The target is a capsid decoration protein from Getseptimavirus, and the binder is a 122-residue nanobody directed at a patch of its strands and adjoining loops.

Target sequence: MAIATTVYEDAHLIDLADYLASKGNRIALFYGDTRVGTVYADTTWGTSAAVTEGGVRLGRKPGSTVTINVGASVVPNGTVIDRYGVYNGTTLLRKVGLNIAAVVNDGSIAFSVDVTPVIKVGPKA

Starting nanobody: QVQLVETGGGLVQAGGSLRLSCAASGNISSINVMGWYRQAPGKQRELVAAIFSNGETLYADSVQGRFTISRDNAKNAVYLQMNSLTPEDTAVYFCNAGVREGPGRGSSDDYWGQGTQVTVSS

The two are predicted to dock like this:
Amino acid sequence: MAIATTVYEDAHLIDLADYLASKGNRIALFYGDTRVGTVYADTTWGTSAAVTEGGVRLGRKPGSTVTINVGASVVPNGTVIDRYGVYNGTTLLRKVGLNIAAVVNDGSIAFSVDVTPVIKVGPKA
Amino acid sequence: QVQLVETGGGLVQAGGSLRLSCAASGNISSINVMGWYRQAPGKQRELVAAIFSNGETLYADSVQGRFTISRDNAKNAVYLQMNSLTPEDTAVYFCNAGVREGPGRGSSDDYWGQGTQVTVSS
Repeated sequence: MAIATTVYEDAHLIDLADYLASKGNRIALFYGDTRVGTVYADTTWGTSAAVTEGGVRLGRKPGSTVTINVGASVVPNGTVIDRYGVYNGTTLLRKVGLNIAAVVNDGSIAFSVDVTPVIKVGPKA
Repeated sequence: QVQLVETGGGLVQAGGSLRLSCAASGNISSINVMGWYRQAPGKQRELVAAIFSNGETLYADSVQGRFTISRDNAKNAVYLQMNSLTPEDTAVYFCNAGVREGPGRGSSDDYWGQGTQVTVSS
């Protein structure tokens, strides 16, 4: 006997994605729970839609790709930048895994990381 | 691949000026940052200045206000104007280019020039 799950209507999923976007658009980099310096770039949130991913209906709101420039010696050699954080000013709202981690082989060299953030909200698949 | 050629080094008296040039060739559309690094004998290599693809610049504290990095996109070149030079600026100066290989990628392959000697005499 299957247990019924919560089903959100598309308009509600879209409202949820819009709400999360309304709270902040500042993108910062993280390795684990450590923020990379104080650098950031502000995304522009695009159009929300309800989508099906992995058999689950989700609200999805993509952000514009941003480039975050990082100075020399901000992170140690061998740092693996594996997530981005979304901020409202100085308040961290969430950390989101990067699709591909950025490996910093030589931390003494300035570099940049491109992030295409996305909001996904809905029931667990 | 990216190849970098530095020019403009040499001997200059303290208080003088010098301009370094770094010309890039190859897959230059992939370059997201270029910069100058220097190494004096017995010291670790250090950042001097960097310029990012969006035009932002960084400077080491020791050169702030004296050195200016700039880019000429038509020539695929980056320049370092060095004013008010002191003997402490004596080093081999290296051009570096960081490249990105795709969206969401972090540190990509770095390319280095062969280095150019700058010597500041009193």

Residues are numbered sequentially along each chain, without an antibody numbering scheme. At the outset, the nanobody's CDR1 loop meets target Ala110 and Ser112, CDR2 gathers around target Asn69 and Gly71, and CDR3 reaches target Asp114. The framework contributes too, notably around target Ile109.

Every structure here is a computed model, and every binding outcome is a prediction drawn from such models, not a measurement. Each candidate is built from and compared with the current lead, initially the starting nanobody.

## Candidate 1: N32F

Problem: What happens when a small polar residue in CDR1 becomes aromatic?

Solution: N32F is predicted to weaken binding greatly. Binder Asn32 hydrogen-bonds to target Ser112, which a phenylalanine side chain cannot do. That loss or the added bulk may be responsible, but the variant has no reliable modeled position, so its new contacts are unknown.

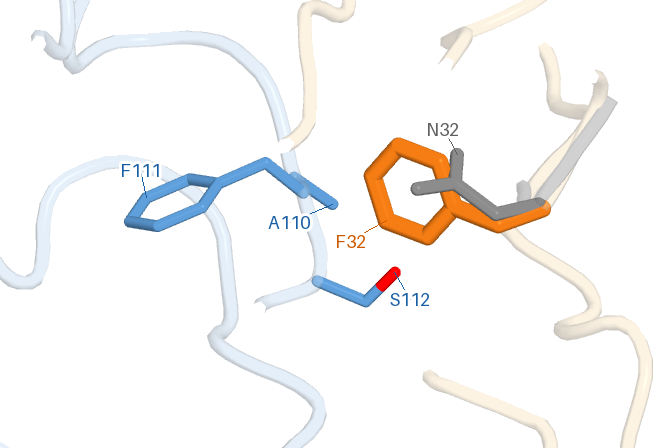
N32F beside target Ala110, Phe111 and Ser112, with the old side chain gray, the new one orange and target residues blue. Here and below, any dashes link polar atoms that lie close in one sampled model; some don't hold up in repeat predictions, and the text doesn't count them.

## Candidate 2: F52L and G104R

Problem: How does a smaller hydrophobic residue in CDR2 combine with an extra arginine in CDR3?

Solution: F52L with G104R is computed to be highly unfavorable. Binder Phe52 rests against target Asn69, while Gly104 grazes target Ile100 and Asp114. Leucine gives up the flat ring and arginine may crowd the loop, though the uncertain complex cannot distinguish these explanations.

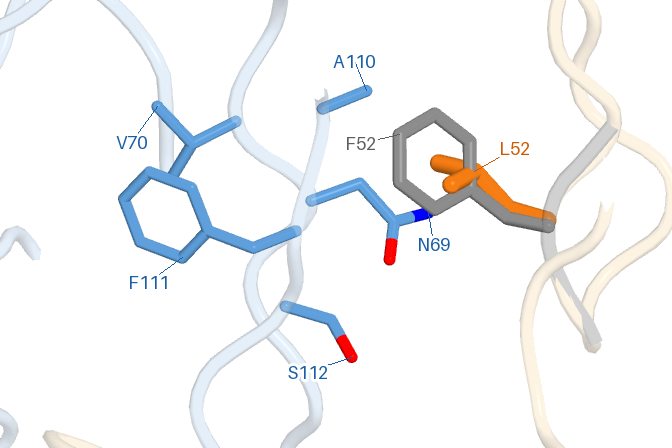
F52L near target Asn69, Ala110 and Phe111.

## Candidate 3: R100H and R105H

Problem: Can histidines stand in for two CDR3 arginines?

Solution: With R100H and R105H, the nanobody is predicted to bind far more weakly. Binder Arg100 forms a salt bridge with target Asp114, whereas Arg105 only brushes target Ala102 and Ser112. Histidine is shorter and mostly neutral, so it probably cannot sustain the bridge. No dependable pose emerges to confirm this.

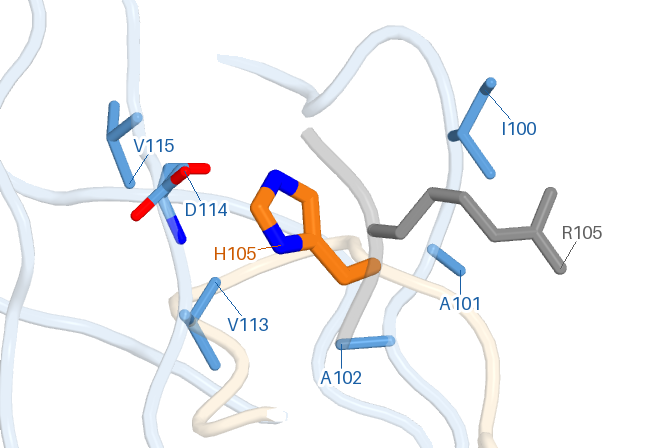
R105H alongside target Ile100, Ala102 and Asp114.

## Candidate 4: F52S and D110N

Problem: What follows from replacing the CDR2 ring with serine and neutralizing a CDR3 aspartate?

Solution: F52S and D110N together are predicted to weaken binding sharply. Serine offers little of the surface that binder Phe52 lays against target Asn69. Binder Asp110 skims target Ile109, and asparagine would remain polar beside that hydrophobic neighbor. The new interface is unresolved, so lost packing is only a plausible cause.

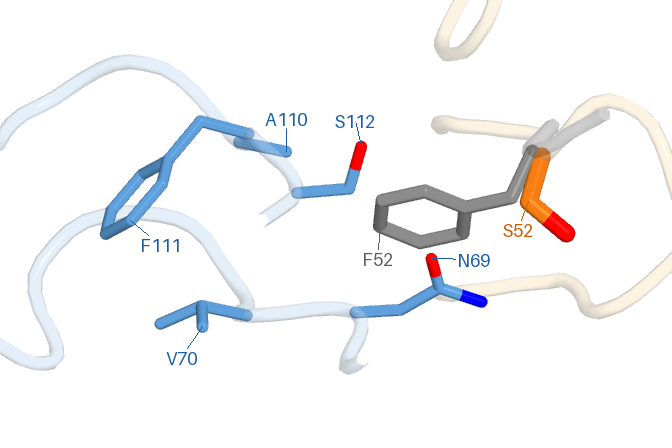
F52S with target Asn69, Val70 and Phe111.

## Candidate 5: N96F and G106Y

Problem: How do aromatic rings fare at two lightly engaged CDR3 positions?

Solution: The N96F and G106Y pair is computed to be strongly unfavorable. Binder Asn96 just reaches target Ile109, as Gly106 does target Ala102. The variant cannot be placed with confidence, perhaps because a light contact does not imply room for a ring.

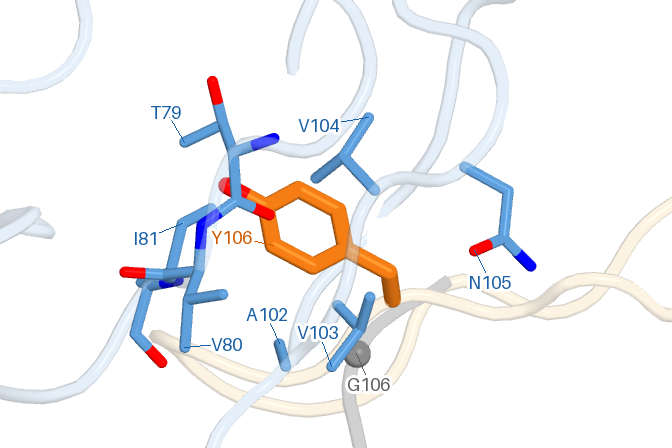
G106Y near target Ala102, Val103 and Asn105.

## Candidate 6: R100Q and S107L

Problem: What if CDR3 trades an arginine for glutamine and a serine for leucine?

Solution: R100Q plus S107L is predicted to bind much more weakly. Glutamine can hydrogen-bond but lacks the charge that pairs binder Arg100 with target Asp114. Leucine adds bulk where binder Ser107 lightly meets target Val103, Val104 and Asn105. Either could matter, and the model settles on no clear arrangement.

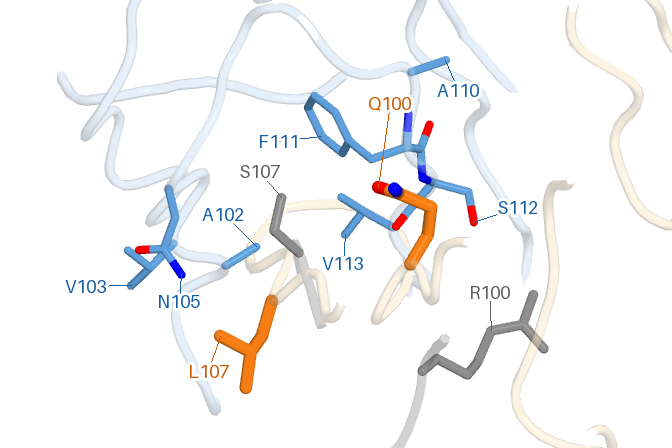
R100Q and S107L with target Val103, Asn105 and Ser112.

## Candidate 7: V33F and N54K

Problem: How does the site respond to larger side chains in both CDR1 and CDR2?

Solution: V33F with N54K is predicted to weaken binding substantially. Binder Val33 sits against target Ala110, and binder Asn54 hydrogen-bonds to target Asn69. A ring may overfill the first spot and lysine may overshoot the second, although the new contacts cannot be read reliably.

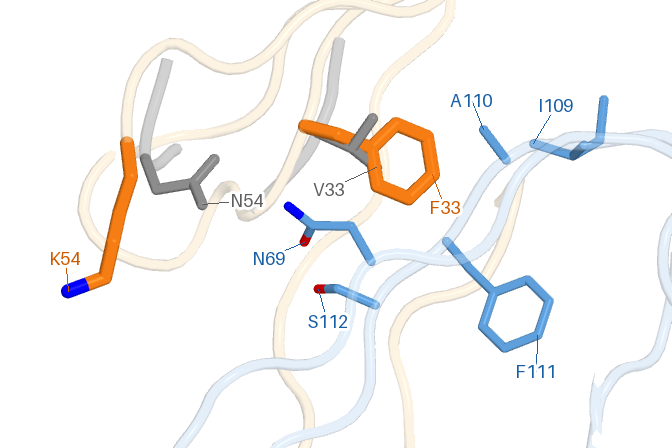
V33F and N54K beside target Asn69 and Ala110.

## Candidate 8: F52D and R100Y

Problem: What comes of making the CDR2 ring position acidic and a CDR3 arginine aromatic?

Solution: F52D and R100Y are computed to be very unfavorable together. They remove both the binder's ring against target Asn69 and its positive charge facing target Asp114. Losing those interactions could explain why no convincing complex appears.

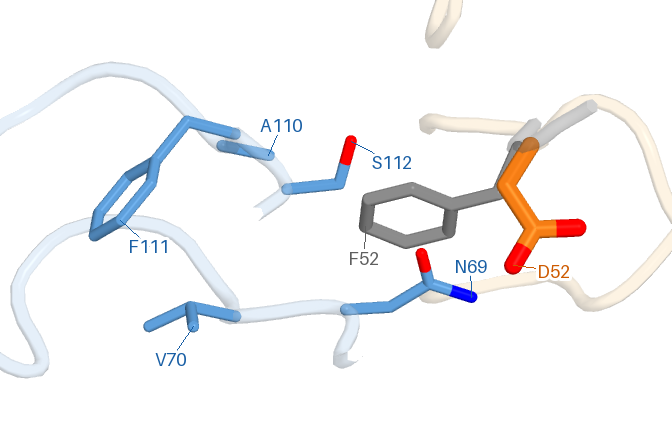
F52D near target Asn69, Ala110 and Ser112.

## Candidate 9: N96V and S107V

Problem: Does compact, hydrophobic valine suit two polar CDR3 positions?

Solution: The nanobody carrying N96V and S107V is predicted to bind far more weakly. Binder Asn96 and Ser107 make only glancing contacts, with target Ile109 and the stretch from Val103 to Asn105 respectively. The new pose is uncertain, and those contacts do not explain so large an effect.

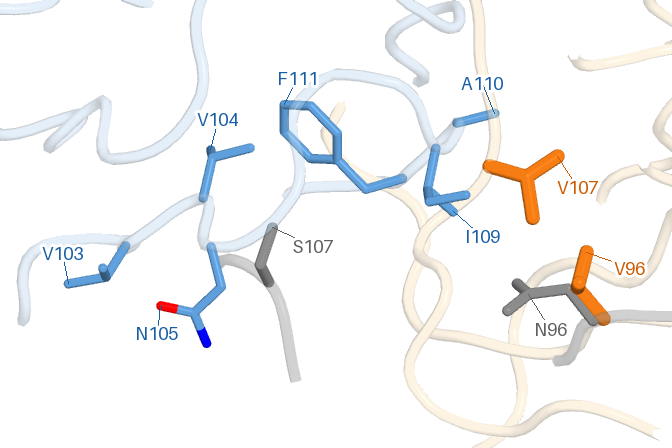
N96V and S107V with target Val103, Asn105 and Ile109.

## Candidate 10: V33W and F52M

Problem: Can two hydrophobic contact residues change shape if they stay hydrophobic?

Solution: V33W with F52M is predicted to weaken binding severely. Tryptophan is much larger than the binder valine against target Ala110, and flexible methionine replaces the rigid ring against target Asn69. Shape may matter as much as hydrophobicity, though there is no trustworthy pose to check.

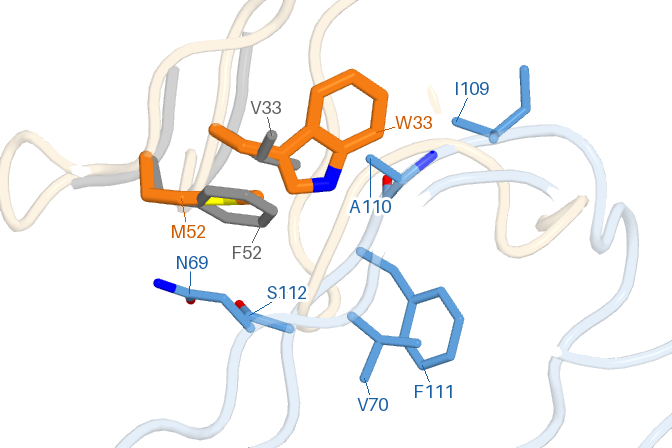
V33W and F52M alongside target Asn69, Ala110 and Phe111.

## Candidate 11: R100Y and P103E

Problem: What happens when CDR3 exchanges arginine and proline for tyrosine and glutamate?

Solution: Combining R100Y and P103E is computed to be strongly unfavorable. Tyrosine cannot reproduce binder Arg100's salt bridge to target Asp114. Binder Pro103 hardly meets target Ile100, but replacing it could loosen the loop. Where the new side chains settle is unclear.

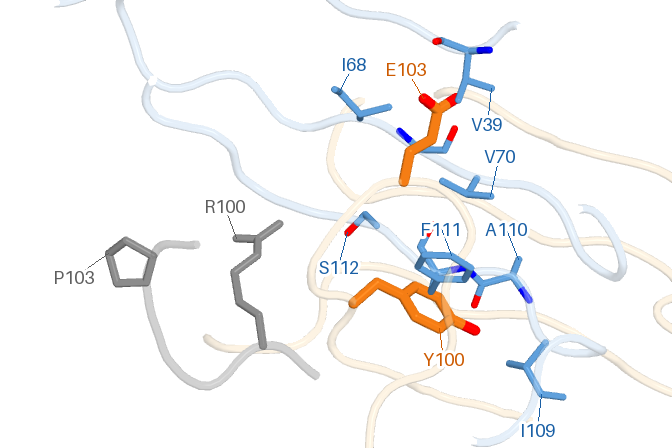
R100Y and P103E shown with target Asn69, Ile109 and Phe111.

## Candidate 12: R105Y and S107Y

Problem: How do two tyrosines behave at the edge of the CDR3 interface?

Solution: R105Y plus S107Y is predicted to weaken binding, though less drastically than the preceding changes. Binder Arg105 brushes target Ala102 and Ser112, while Ser107 skims target Val103 to Asn105. The rings find no well-defined placement, and the faint original contacts leave the cause open.

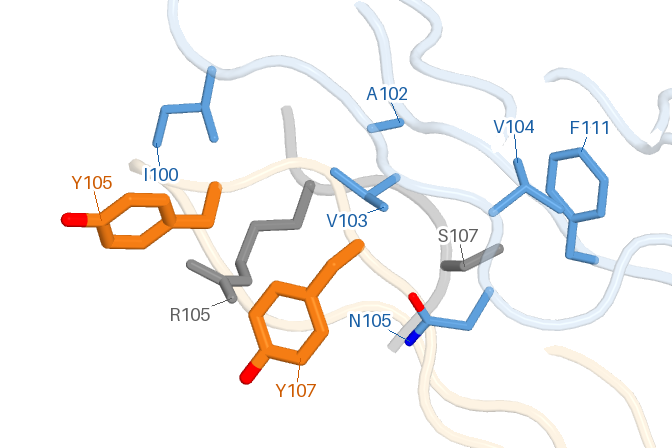
R105Y and S107Y near target Ala102, Val103 and Asn105.

## Candidate 13: N54D and G106L

Problem: What is the effect of an acid in CDR2 and a leucine replacing a CDR3 glycine?

Solution: With N54D and G106L, the design is predicted to bind much more weakly. Aspartate lacks the amide donor that binder Asn54 may use with target Asn69. Leucine could restrict the backbone where binder Gly106 grazes target Ala102. Both ideas are tentative, since the complex is poorly defined.

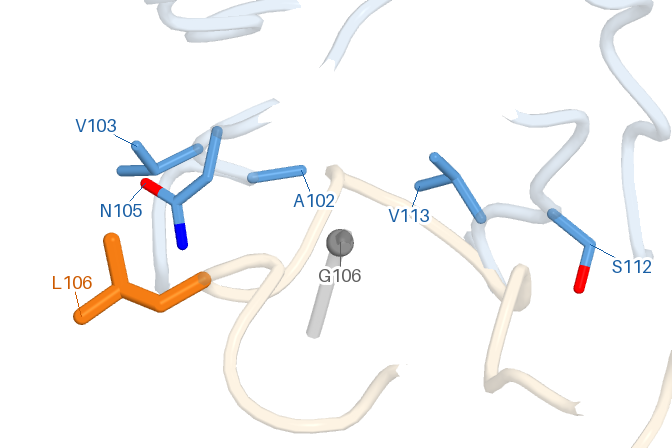
G106L beside target Ala102, Val103 and Ser112.

## Candidate 14: R100H

Problem: What does histidine at binder position 100 do on its own?

Solution: R100H alone is computed to be highly unfavorable, so the starting nanobody remains the current lead. Binder Arg100 both lies against target Asp114 and pairs with its charge, while the histidine variant has no secure pose. This isolates the position and suggests that arginine's reach and charge matter, consistent with the glutamine and tyrosine candidates.

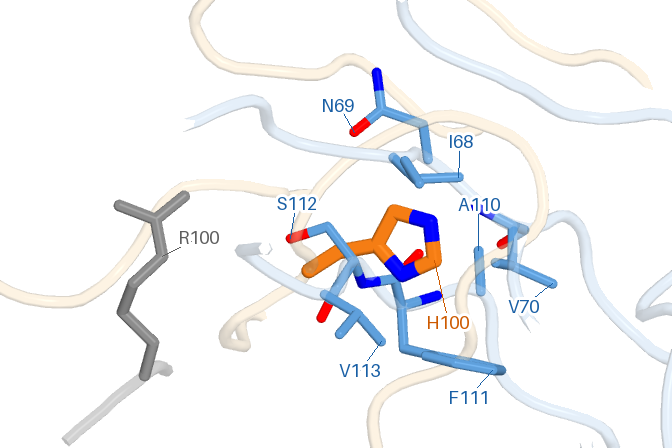
R100H with target Asn69, Phe111 and Ser112.

## Candidate 15: S107G and D110I

Problem: What if CDR3 loses a serine side chain and swaps an aspartate for isoleucine?

Solution: S107G with D110I is predicted to strengthen binding, and both changes enter the current lead. Binder Asp110 only skimmed target Ile109, but Ile110 packs against it, matching one hydrophobic side chain with another. Binder Gly107 keeps light contact with target Val103 and Asn105, though no longer Val104. The new packing is an appealing explanation, but glycine's flexibility may also help, and neither change is tested alone.

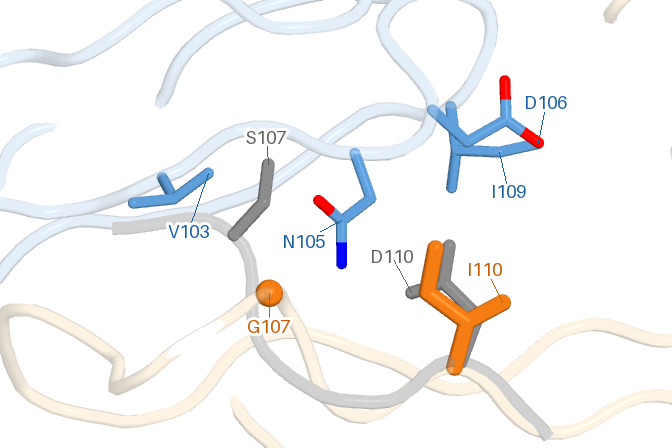
S107G and D110I near target Val103, Asn105 and Ile109.

## Candidate 16: V99I and G104K

Problem: How do a slightly larger hydrophobic residue and a new lysine affect CDR3?

Solution: V99I and G104K leave predicted binding essentially unchanged, and neither is kept. Binder position 99 makes no lasting target contact with either side chain. Binder Lys104 grazes target Ile100, as glycine did, and also target Ser112, apparently too lightly to matter.

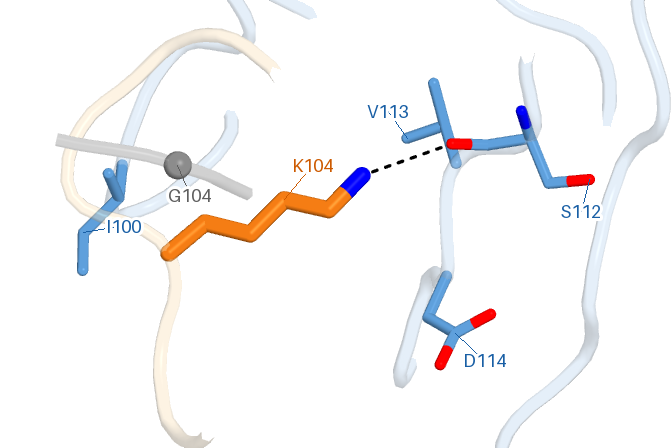
G104K alongside target Ile100 and Ser112.

## Candidate 17: E101R and R105D

Problem: What results from reversing two CDR3 charges in opposite directions?

Solution: E101R with R105D is computed to be favorable, and this candidate becomes the current lead. Binder Arg105 only brushed target Ile100 in the previous lead. Now the pose shifts, and Asp105 nestles against target Val115 and hydrogen-bonds to the backbone of target Thr116. Binder Gly106 also gains a backbone-to-backbone hydrogen bond with target Asp114.

Aspartate is a short hydrogen-bond acceptor, which may let the loop draw close to this strand. Binder position 101 has no steady target contact before or after, but an indirect contribution remains possible.

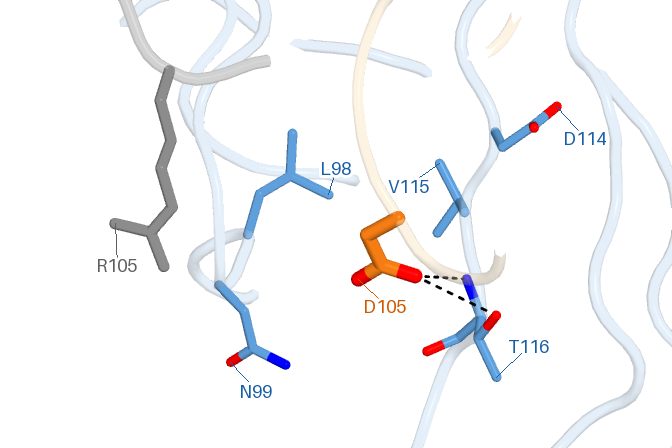
R105D beside target Asp114, Val115 and Thr116.

## Candidate 18: L58E

Problem: What happens when a CDR2 leucine becomes glutamate?

Solution: The L58E variant is predicted to bind more tightly and takes over as the current lead. By this stage, binder Leu58 has only glancing contact with target Gly71, Ala72 and Ala110. Glu58 lies against target Gly71 and hydrogen-bonds to the backbone of target Ala72. These small residues probably leave their backbone accessible to a polar partner, a role leucine cannot fill.

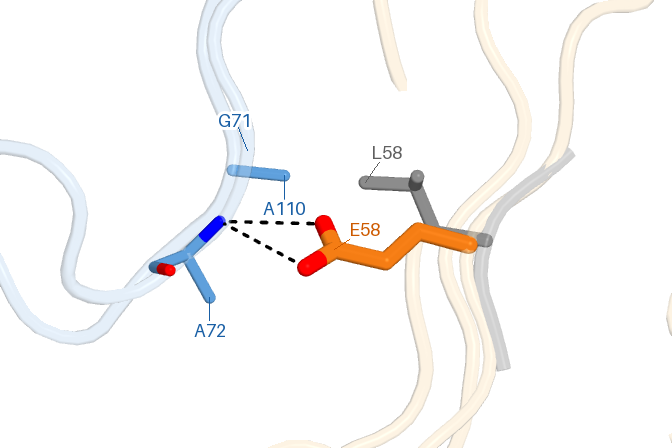
L58E with target Gly71, Ala72 and Ala110.

## The resulting design

The best design carries L58E, E101R, R105D, S107G and D110I. It is predicted to bind far more tightly than the starting nanobody, with a confidently modeled interface.

Final sequence: QVQLVETGGGLVQAGGSLRLSCAASGNISSINVMGWYRQAPGKQRELVAAIFSNGETEYADSVQGRFTISRDNAKNAVYLQMNSLTPEDTAVYFCNAGVRRGPGDGGSDIYWGQGTQVTVSS

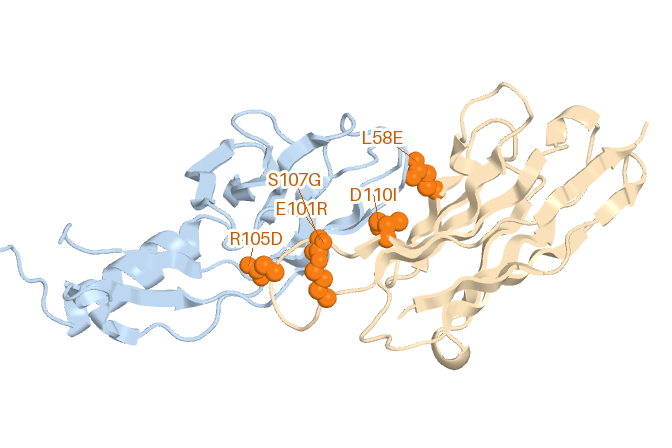
The whole final complex, with the target pale blue, the binder pale orange and side chains that differ from the start as orange spheres.

## What this target wants

The predictions favor hydrophobic cover for target Ile109, supplied by binder Tyr37, Ile110 and Trp112, with Tyr37 also hydrogen-bonding to the backbone of target Ala110. Nearby, compact binder Asn32 and Val33 fit against target Ser112 and Ala110. The ring of binder Phe52 spans target Asn69, Ala110 and Phe111, while binder Asn54 and Glu56 provide hydrogen bonds to that asparagine.

They also favor a long positive side chain, binder Arg100, which pairs with target Asp114 and hydrogen-bonds to target Thr67. Acids suit places where they can reach target backbone: binder Glu58 at target Ala72, and binder Asp105 at target Thr116. Next to the latter, binder Gly106 bonds to the target strand through its own backbone.

The clearest thing to avoid is replacing binder Arg100 or putting phenylalanine at position 32. Paired changes also argue, less directly, against removing the Phe52 ring, replacing Asn54 or Asn96, and adding bulk at binder positions 33, 106 and 107.